# Designing a minibinder against lipoprotein LpqN

The target was the lipoprotein LpqN from Actinomycetes.

Target sequence: MSLRTLPAVLLLPLLALTACGGGDDAPVTAGDETPGMTTSAEVTEGNDAGAGDDGECADVDGPTIAVEARDGEPQVEIPLPEDWERSRQLDSEMIRLMVGNPSIATGQFVPNVVVTAEPSGADADAAFEAQLAGIRQGFGVEDIDTTEGTVCGHPSMIAEYTAPQMGAAPERPATVQMIVVPGDTGSTTYTMTAQSPEPVDPSFEEDVTTIFEGVQIED

Starting binder sequence: NSPALRALARLIIILIIYLYFYYGDDPEAILEAAQDAFLYFLRYINNRKLYEDYDDEDDDEDDDDDDVEELLYAILSALLEIFEEKKNKKRDN

Computed backbone of the complex, before any changes:
Amino acid sequence: MSLRTLPAVLLLPLLALTACGGGDDAPVTAGDETPGMTTSAEVTEGNDAGAGDDGECADVDGPTIAVEARDGEPQVEIPLPEDWERSRQLDSEMIRLMVGNPSIATGQFVPNVVVTAEPSGADADAAFEAQLAGIRQGFGVEDIDTTEGTVCGHPSMIAEYTAPQMGAAPERPATVQMIVVPGDTGSTTYTMTAQSPEPVDPSFEEDVTTIFEGVQIED
Amino acid sequence: NSPALRALARLIIILIIYLYFYYGDDPEAILEAAQDAFLYFLRYINNRKLYEDYDDEDDDEDDDDDDVEELLYAILSALLEIFEEKKNKKRDN
Repeated sequence: MSLRTLPAVLLLPLLALTACGGGDDAPVTAGDETPGMTTSAEVTEGNDAGAGDDGECADVDGPTIAVEARDGEPQVEIPLPEDWERSRQLDSEMIRLMVGNPSIATGQFVPNVVVTAEPSGADADAAFEAQLAGIRQGFGVEDIDTTEGTVCGHPSMIAEYTAPQMGAAPERPATVQMIVVPGDTGSTTYTMTAQSPEPVDPSFEEDVTTIFEGVQIED
Repeated sequence: NSPALRALARLIIILIIYLYFYYGDDPEAILEAAQDAFLYFLRYINNRKLYEDYDDEDDDEDDDDDDVEELLYAILSALLEIFEEKKNKKRDN
């Protein structure tokens, strides 16, 4: 990365506190102790969210766009509905794809979907619980509506909540789809976050549904 | 610990992206707002840690100081990448 040239920007000489990097593997296995989650495992075997048959991705009639992949990750694509455009300005290690629809902008705000990716363990329930715990702890949110499903045969969850006002960002609805996908170097959790200020344009809601249901994953 | 901090990193990144679309092409406004949101999250986490650690002061093994620092570094690196990309784009244009 360009930051390796160190000298020009003295704003953040954050030392690479190489606490031995990834070698420290302090994997906390406390996921088994989550109380109150024992009943959610059998609820909805609904494959309605996008998988037509066991292991198949939903059919997509329009164009798709690739999520940036790193070594050993699967190939993932999402639908790109009409009038949606990709922005590359914020691409980074975690931000693999940003798309938005300028035709329904509110002021300067372009409603958007952001795809991030994180390494995760193969246990999808533990990965989902980790993400939900982060939303609860980071935003102080207690009410999160979750819907379990599958995408291309892979376990998925949609979480809906109200993100609080934080600085200039107002209180706003948030919808997140999480999908755990195995790869050559381990599993990856893909997280797709739909963002829009209120009031939410109905076409945005329709397009987000198209995007979330039409994810394509090839092993 | 570590899962909560990874989720915090993601939430801050998502907030920064929200602010990026909120402020348009004003990278200094984005950076200031992101710094304020970042400091708010740090204070929020530290306040929760203080209350929890006060009851379990001997539980240093829940100290993910290294994990916390790695996640904070990832958040700061994401902020810097966003800011540098905006600066480079302005310079190239």

Nothing was measured in an assay; all structures and effects on binding were predicted by a model.

## Helix 1 and its supporting helices

Trial 1 made the mutation L8V in binder helix 1, where leucine only grazed target G138. The variant was expected to bind more tightly than the starting design and became the parent sequence. V8 rested against target G134 and G138. Glycines leave a helix backbone exposed, and the shorter valine probably fitted that surface better.

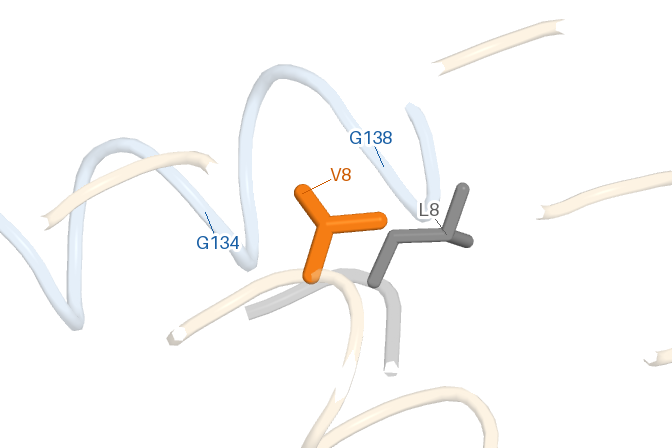
L8V beside target G134 and G138, with the old side chain gray, the new one orange and target residues blue. Here and below, any dashes link polar atoms that lie close in one sampled model; only those that persist from model to model count as bonds in the text.

Trial 2 combined Y20H, R48Y and L71Q. Y20 hydrogen-bonded to target Q89 and touched L90, R48 had no steady partner, and L71 met target M94. The set weakened predicted affinity and was dropped. The variant could not be placed reliably on the target, so the cause remained open.

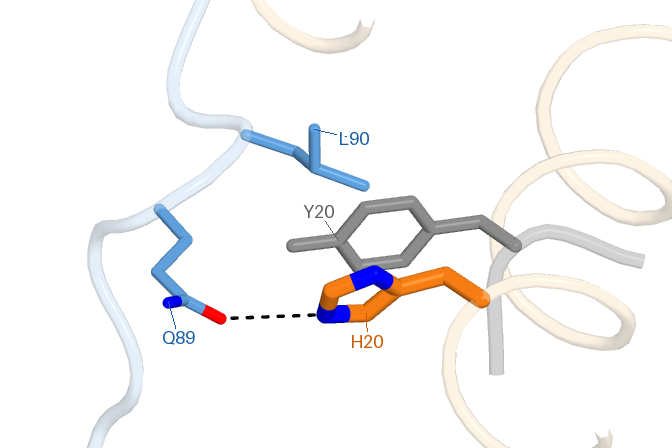
Y20H with target Q89 and L90.

Trial 3 tested I14A, at an isoleucine lying against the target's strand residues V114, T193 and Q195. Predicted affinity decreased sharply relative to the parent sequence, which was retained. No dependable binding mode emerged, suggesting that this particular parent relied on the isoleucine's bulk to seat helix 1.

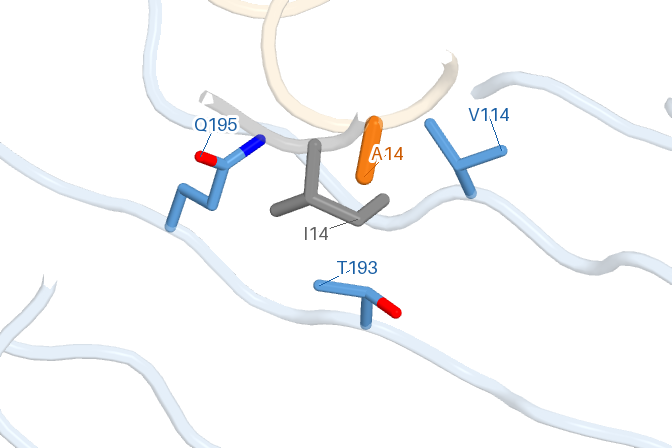
I14A with target V114, T193 and Q195.

Trial 4 paired Y18E with A78Y. Y18 sat among target F109, A169, P170, R172 and Q195, while A78, in helix 3, brushed target L90. The computed effect on binding was strongly detrimental, and neither was kept. The complex was uncertain, but glutamate plausibly could not replace the ring's broad packing, though A78Y may have contributed.

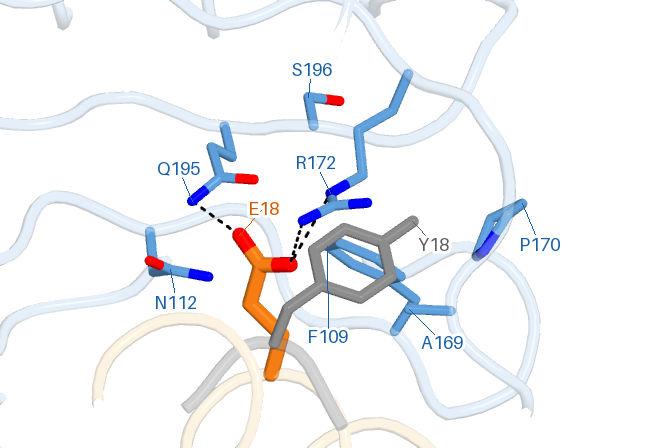
Y18E with target F109, A169, P170, R172 and Q195.

Trial 5 introduced L11E, A78S and E84Q. L11 contacted target I135 and F139, A78 skimmed target L90, and E84 had no lasting contact. The mutations were predicted to leave a much poorer binder than the parent sequence and were discarded. Burying a charge against nonpolar residues was a likely cost, although no trustworthy structure confirmed it.

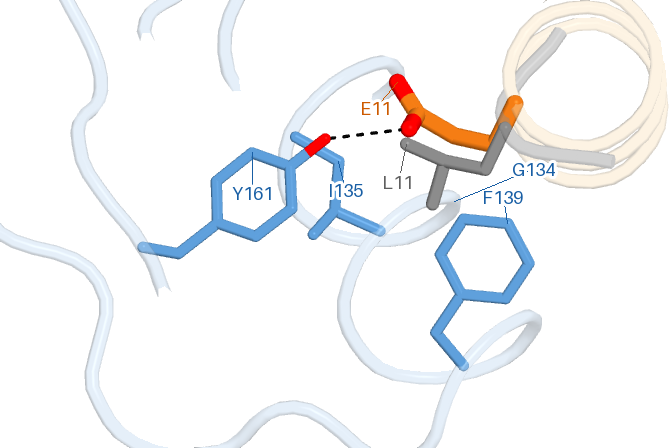
L11E with target G134, I135, F139 and Y161.

## The arginines and aliphatic face of helix 1

Trial 6 made R6Y and Q35G. R6 lightly touched target E118 and P119, and Q35, in helix 2, had no steady partner. The variant was expected to bind less tightly than the parent sequence and was set aside. The binder shifted, with Y6 packing against target E118 and P119, Y22 gaining target F109 and L19 losing target A168. Removing a positive charge near E118, or loosening a helix with glycine, may have outweighed the added packing.

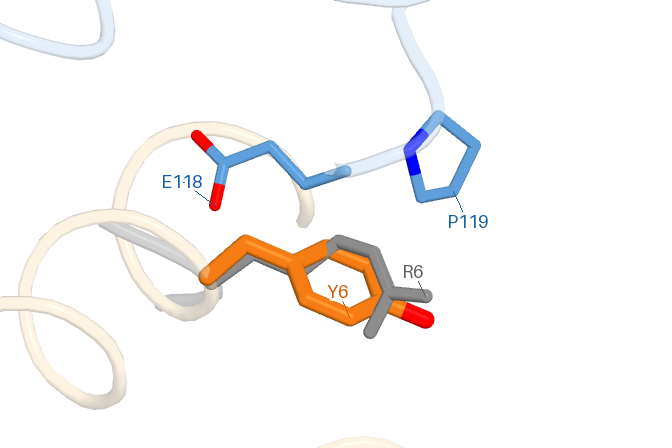
R6Y with target E118 and P119.

Trial 7 coupled R6Y, beside target E118 and P119, with L11F, at the leucine facing target I135 and F139. The pair greatly weakened predicted affinity and was rejected. No reliable arrangement was found. The ring may have been too large for position 11, but L11F was not tested alone.

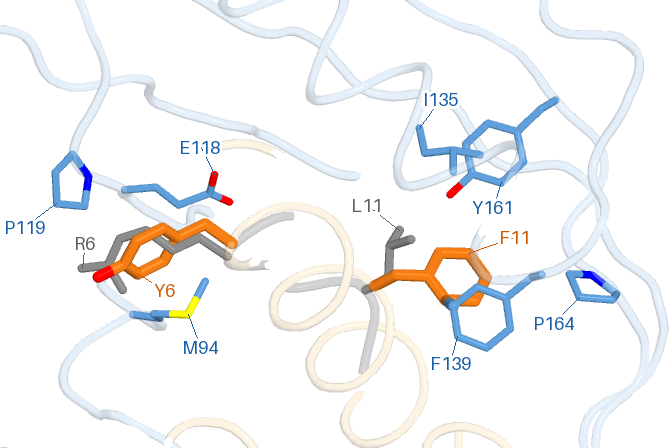
L11F and R6Y with target E118, P119, I135 and F139.

Trial 8 combined I14V and L71K. I14 lay on target V114, T193 and Q195, and L71 on target M94. Modelled affinity fell steeply, so the parent sequence stood. Without a dependable complex, the effect of trimming position 14 could not be separated from that of placing a charge beside the methionine.

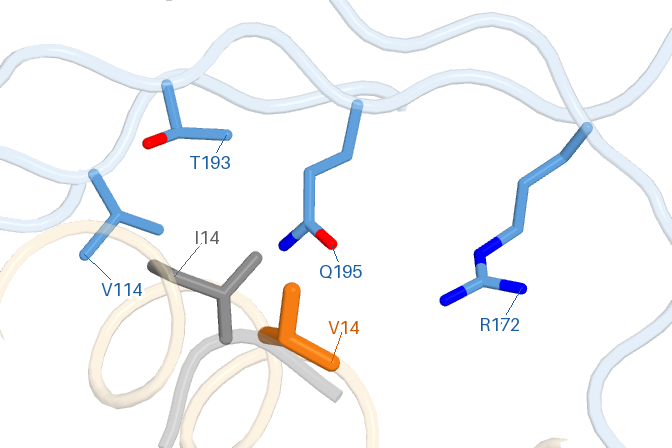
I14V laid onto the parent's pose, with target V114, R172, T193 and Q195.

Trial 9 tested R10H. The arginine packed against target M94 and T191 and hydrogen-bonded to Q131. The predicted effect on binding was severely detrimental, and R10 stayed. The variant's placement was uncertain; histidine presumably lacked the reach and positive charge suited to a site near target E118.

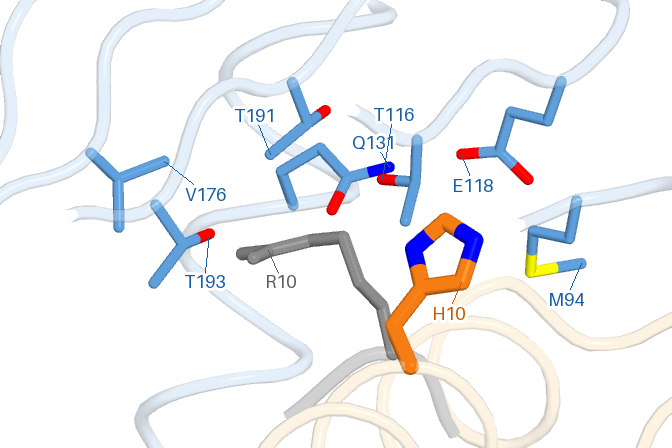
R10H with target M94, E118, Q131 and T191.

Trial 10 made L15F, where leucine touched target M166. The mutation was predicted to give a far poorer binder than the parent sequence and was dropped. No convincing complex resulted. Since both side chains are nonpolar, the ring's size or shape was the likelier problem.

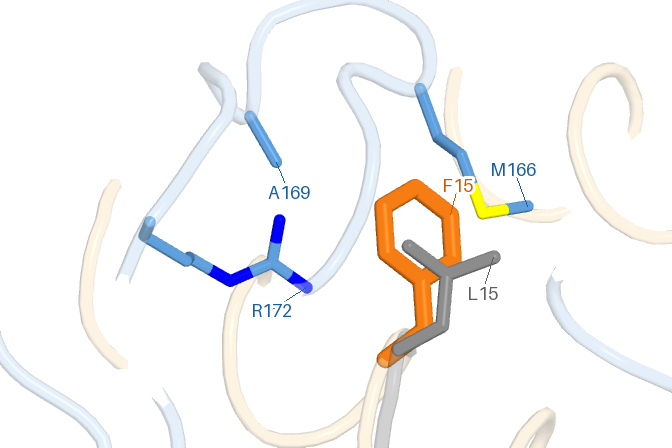
L15F with target M166, A169 and R172.

## The edges of the interface

Trial 11 introduced Y44H, I82T and E84R. Y44, in helix 2, touched and hydrogen-bonded to target Q137; in helix 3, I82 met target Q89 and L90, and E84 had no stable contact. The variant was expected to bind less tightly than the parent sequence and was not kept. In a shifted pose, H44 bonded to the backbone of target Q137, while T82 and R84 had no steady partners. Binder F41 gained target G138, F139 and M166, but L19 and Y40 lost contacts. Reduced packing at positions 44 and 82 may have been responsible.

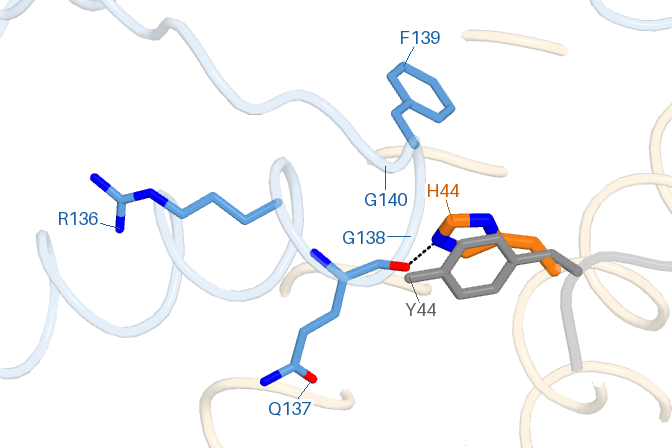
Y44H with target Q137, G138 and F139, the old binder laid onto the new pose.

Trial 12 paired I13L with F21R in helix 1. I13 touched target I95, and F21 nestled among target M98, F109, V110 and N112. The pair weakened predicted affinity and was discarded. As the binder moved, L13 added target M94, R21 kept only target F109 and V110, and Y40 lost its bond to the backbone of target G138. Arginine probably filled this largely nonpolar site less well than a ring, though I13L could have shared the cost.

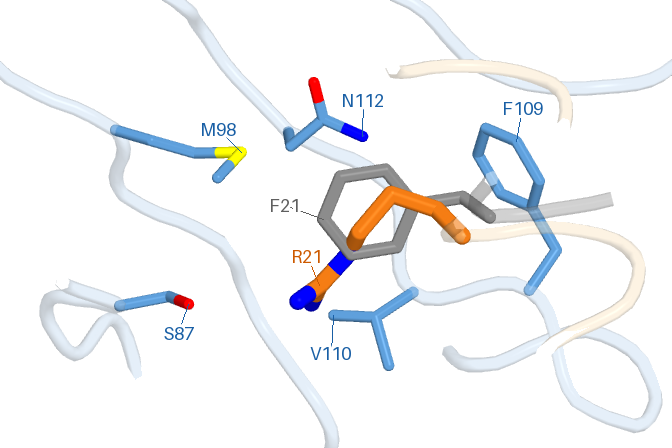
F21R with target M98, F109, V110 and N112.

Trial 13 made A4V and I30L. A4, early in helix 1, barely reached target A130, A133, G134 and Q137; I30, in helix 2, had no steady contact. Predicted affinity increased greatly over the parent sequence, and both mutations were carried forward. V4 settled on target A130 and A133. The pose shifted, bringing P3 to target A130 and L71 to target E93, while I14 lost target Q195 and L19 lost target A169. Valine plausibly filled space over the small alanines, although I30L might have helped within the binder.

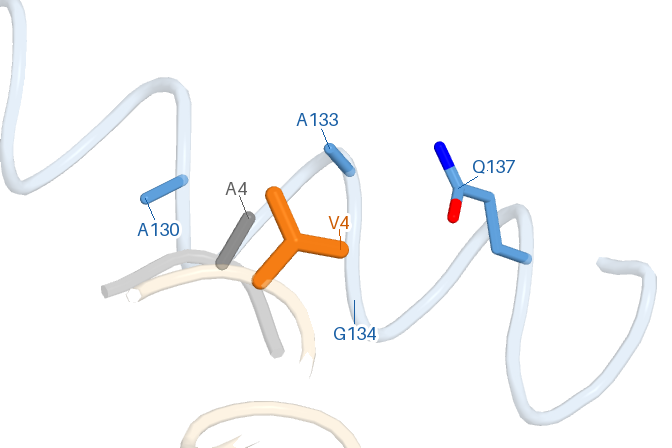
A4V with target A130, A133, G134 and Q137.

## Helix 3 and the middle of helix 1

Trial 14 combined Y18L, L19M and I75H. Y18 contacted target F109, A169, P170, R172 and Q195, L19 grazed target A168 and A169, and I75 lay on target I95. The computed effect on binding was strongly detrimental, and the parent sequence was retained. L18 held only target F109 and R172. M19 packed against target A168 and A169, and H75 kept I95 while hydrogen-bonding to target S92. The binder shifted, and F21 lost target F109. Losing the tyrosine's broad surface probably outweighed the gains, consistent with trial 4, though neither trial isolated it.

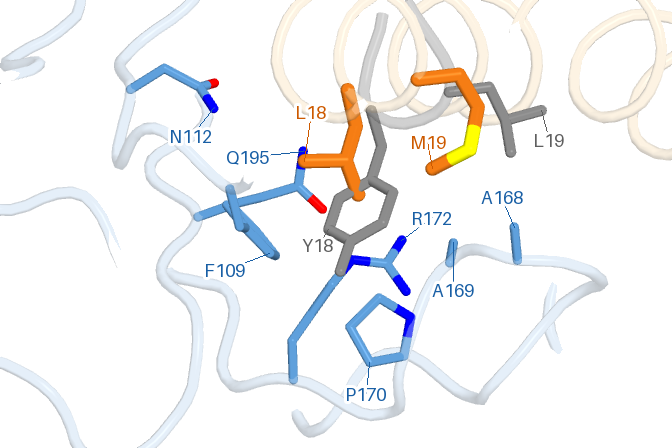
Y18L and L19M with target F109, A168, A169, P170, R172 and Q195.

Trial 15 introduced Y44F, Y51R and I75E. Y44 touched and hydrogen-bonded to target Q137, Y51 had no lasting partner, and I75 contacted target I95. The set was predicted to give a better binder and entered the parent sequence. With the binder repositioned, F44 lay on target Q137 and G138, and R51 remained unengaged. E75 hydrogen-bonded to target S92 and the backbone of E93 and M94, also packing against M94. A carboxylate can accept bonds from a loop's exposed amides, which may explain the gain, but the mutations were only tested together.

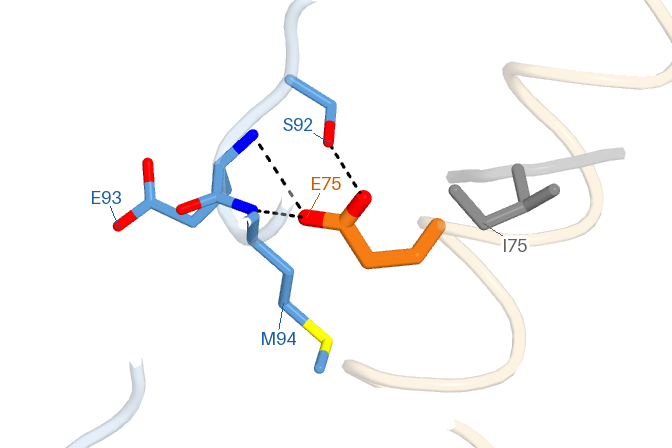
I75E with target S92, E93 and M94, the old binder laid onto the new pose.

Trial 16 paired I14A with K86L. I14 rested on target V114, T193 and Q195, while K86, in helix 3, had no steady contact. The variant was expected to bind more tightly than the parent sequence and replaced it. The backbone of A14 hydrogen-bonded to target Q195, and L86 just reached target Q89. A shift brought binder Y20, L79 and F83 against target Q89, I95 and L90, respectively. I14A alone had fared very poorly in trial 3, so K86L or the intervening mutations may have enabled a seating that suited alanine.

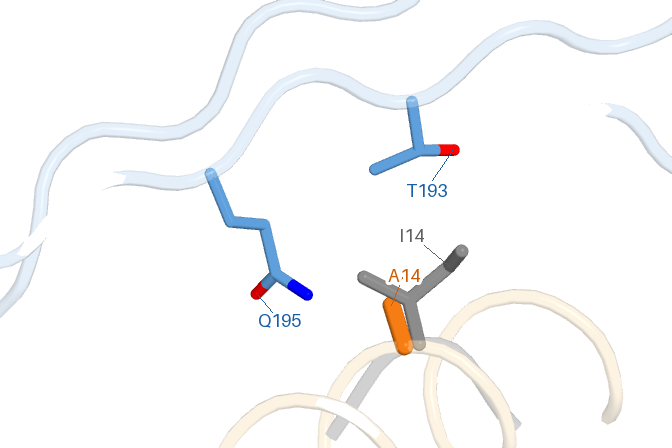
I14A with target T193 and Q195, the old binder laid onto the new pose.

## The aromatic end of helix 1

Trial 17 made F21E, Y22E and F83I. F21 contacted target M98, F109, V110 and N112; Y22 touched target A168 and bonded through its backbone to Q108; F83 met target L90. The set weakened predicted affinity and was dropped. E21 lost target N112 but bonded to the V110 backbone, E22 kept only its backbone bond, and I83 scarcely reached L90. Lost aromatic packing was a likely cause.

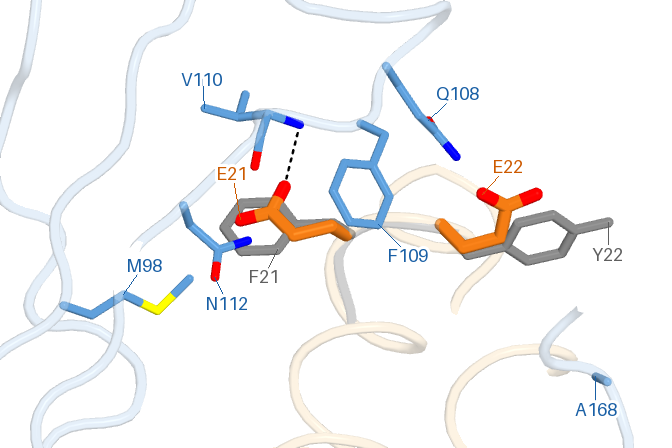
F21E and Y22E with target M98, Q108, F109, V110, N112 and A168.

Trial 18 applied just F21E and Y22E, replacing the same rings beside target F109 and A168. Predicted affinity decreased, and the parent sequence stayed. E21 touched target F109 and V110 and bonded to the latter's backbone, but lost M98 and N112; E22 again lost target A168. The decline therefore did not require F83I, and new hydrogen bonds apparently could not compensate for the rings.

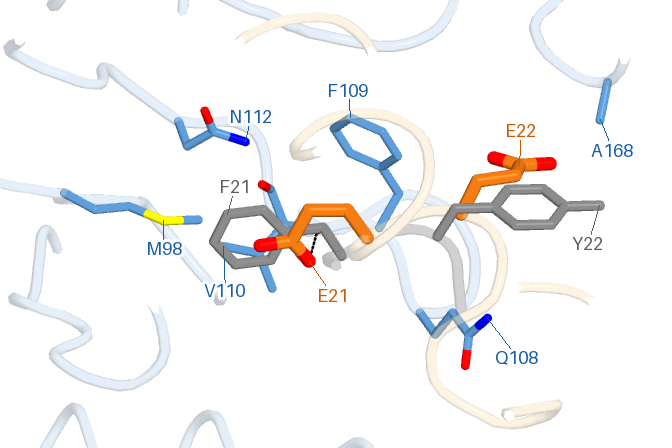
F21E and Y22E beside target M98, Q108, F109, V110, N112 and A168.

## The whole interface

The best design came from trial 16 and carried A4V, L8V, I14A, I30L, Y44F, Y51R, I75E and K86L. It was predicted to bind far better than the start, with a confidently modelled interface.

Final sequence: NSPVLRAVARLIIALIIYLYFYYGDDPEALLEAAQDAFLYFLRFINNRKLREDYDDEDDDEDDDDDDVEELLYAELSALLEIFEELKNKKRDN

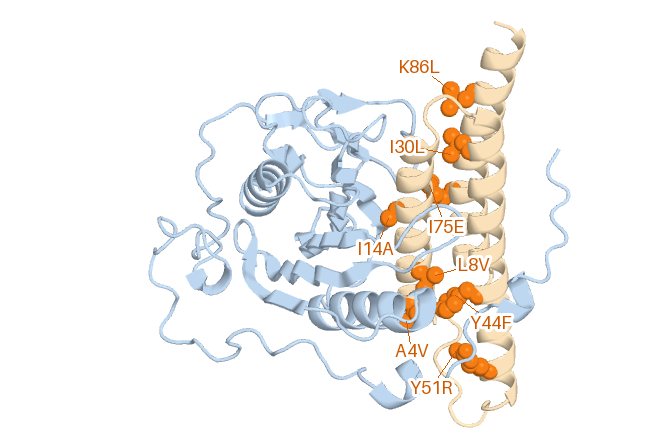
The final complex, with the target pale blue, the binder pale orange and side chains that differ from the start as orange spheres.

The predictions favored an interface carried by binder helix 1. They preferred compact valines at positions 4 and 8 against the target's alanines and glycines, arginine at 10 reaching target E118 and Q131, leucines at 11 and 15 on nonpolar patches, and aromatic rings at 18 and 21 around target F109. In helix 3, they favored designs with glutamate at 75 bonding to the target's S92–M94 loop and nonpolar residues against target L90 and I95. Several of these preferences rested on combined mutations.

The predictions disfavored designs with charges at binder positions 11, 18 or 21, phenylalanine at 11 or 15, histidine at 10 or leucine at 18. Position 14 depended on context, with alanine favored only once other parts of the binder had changed.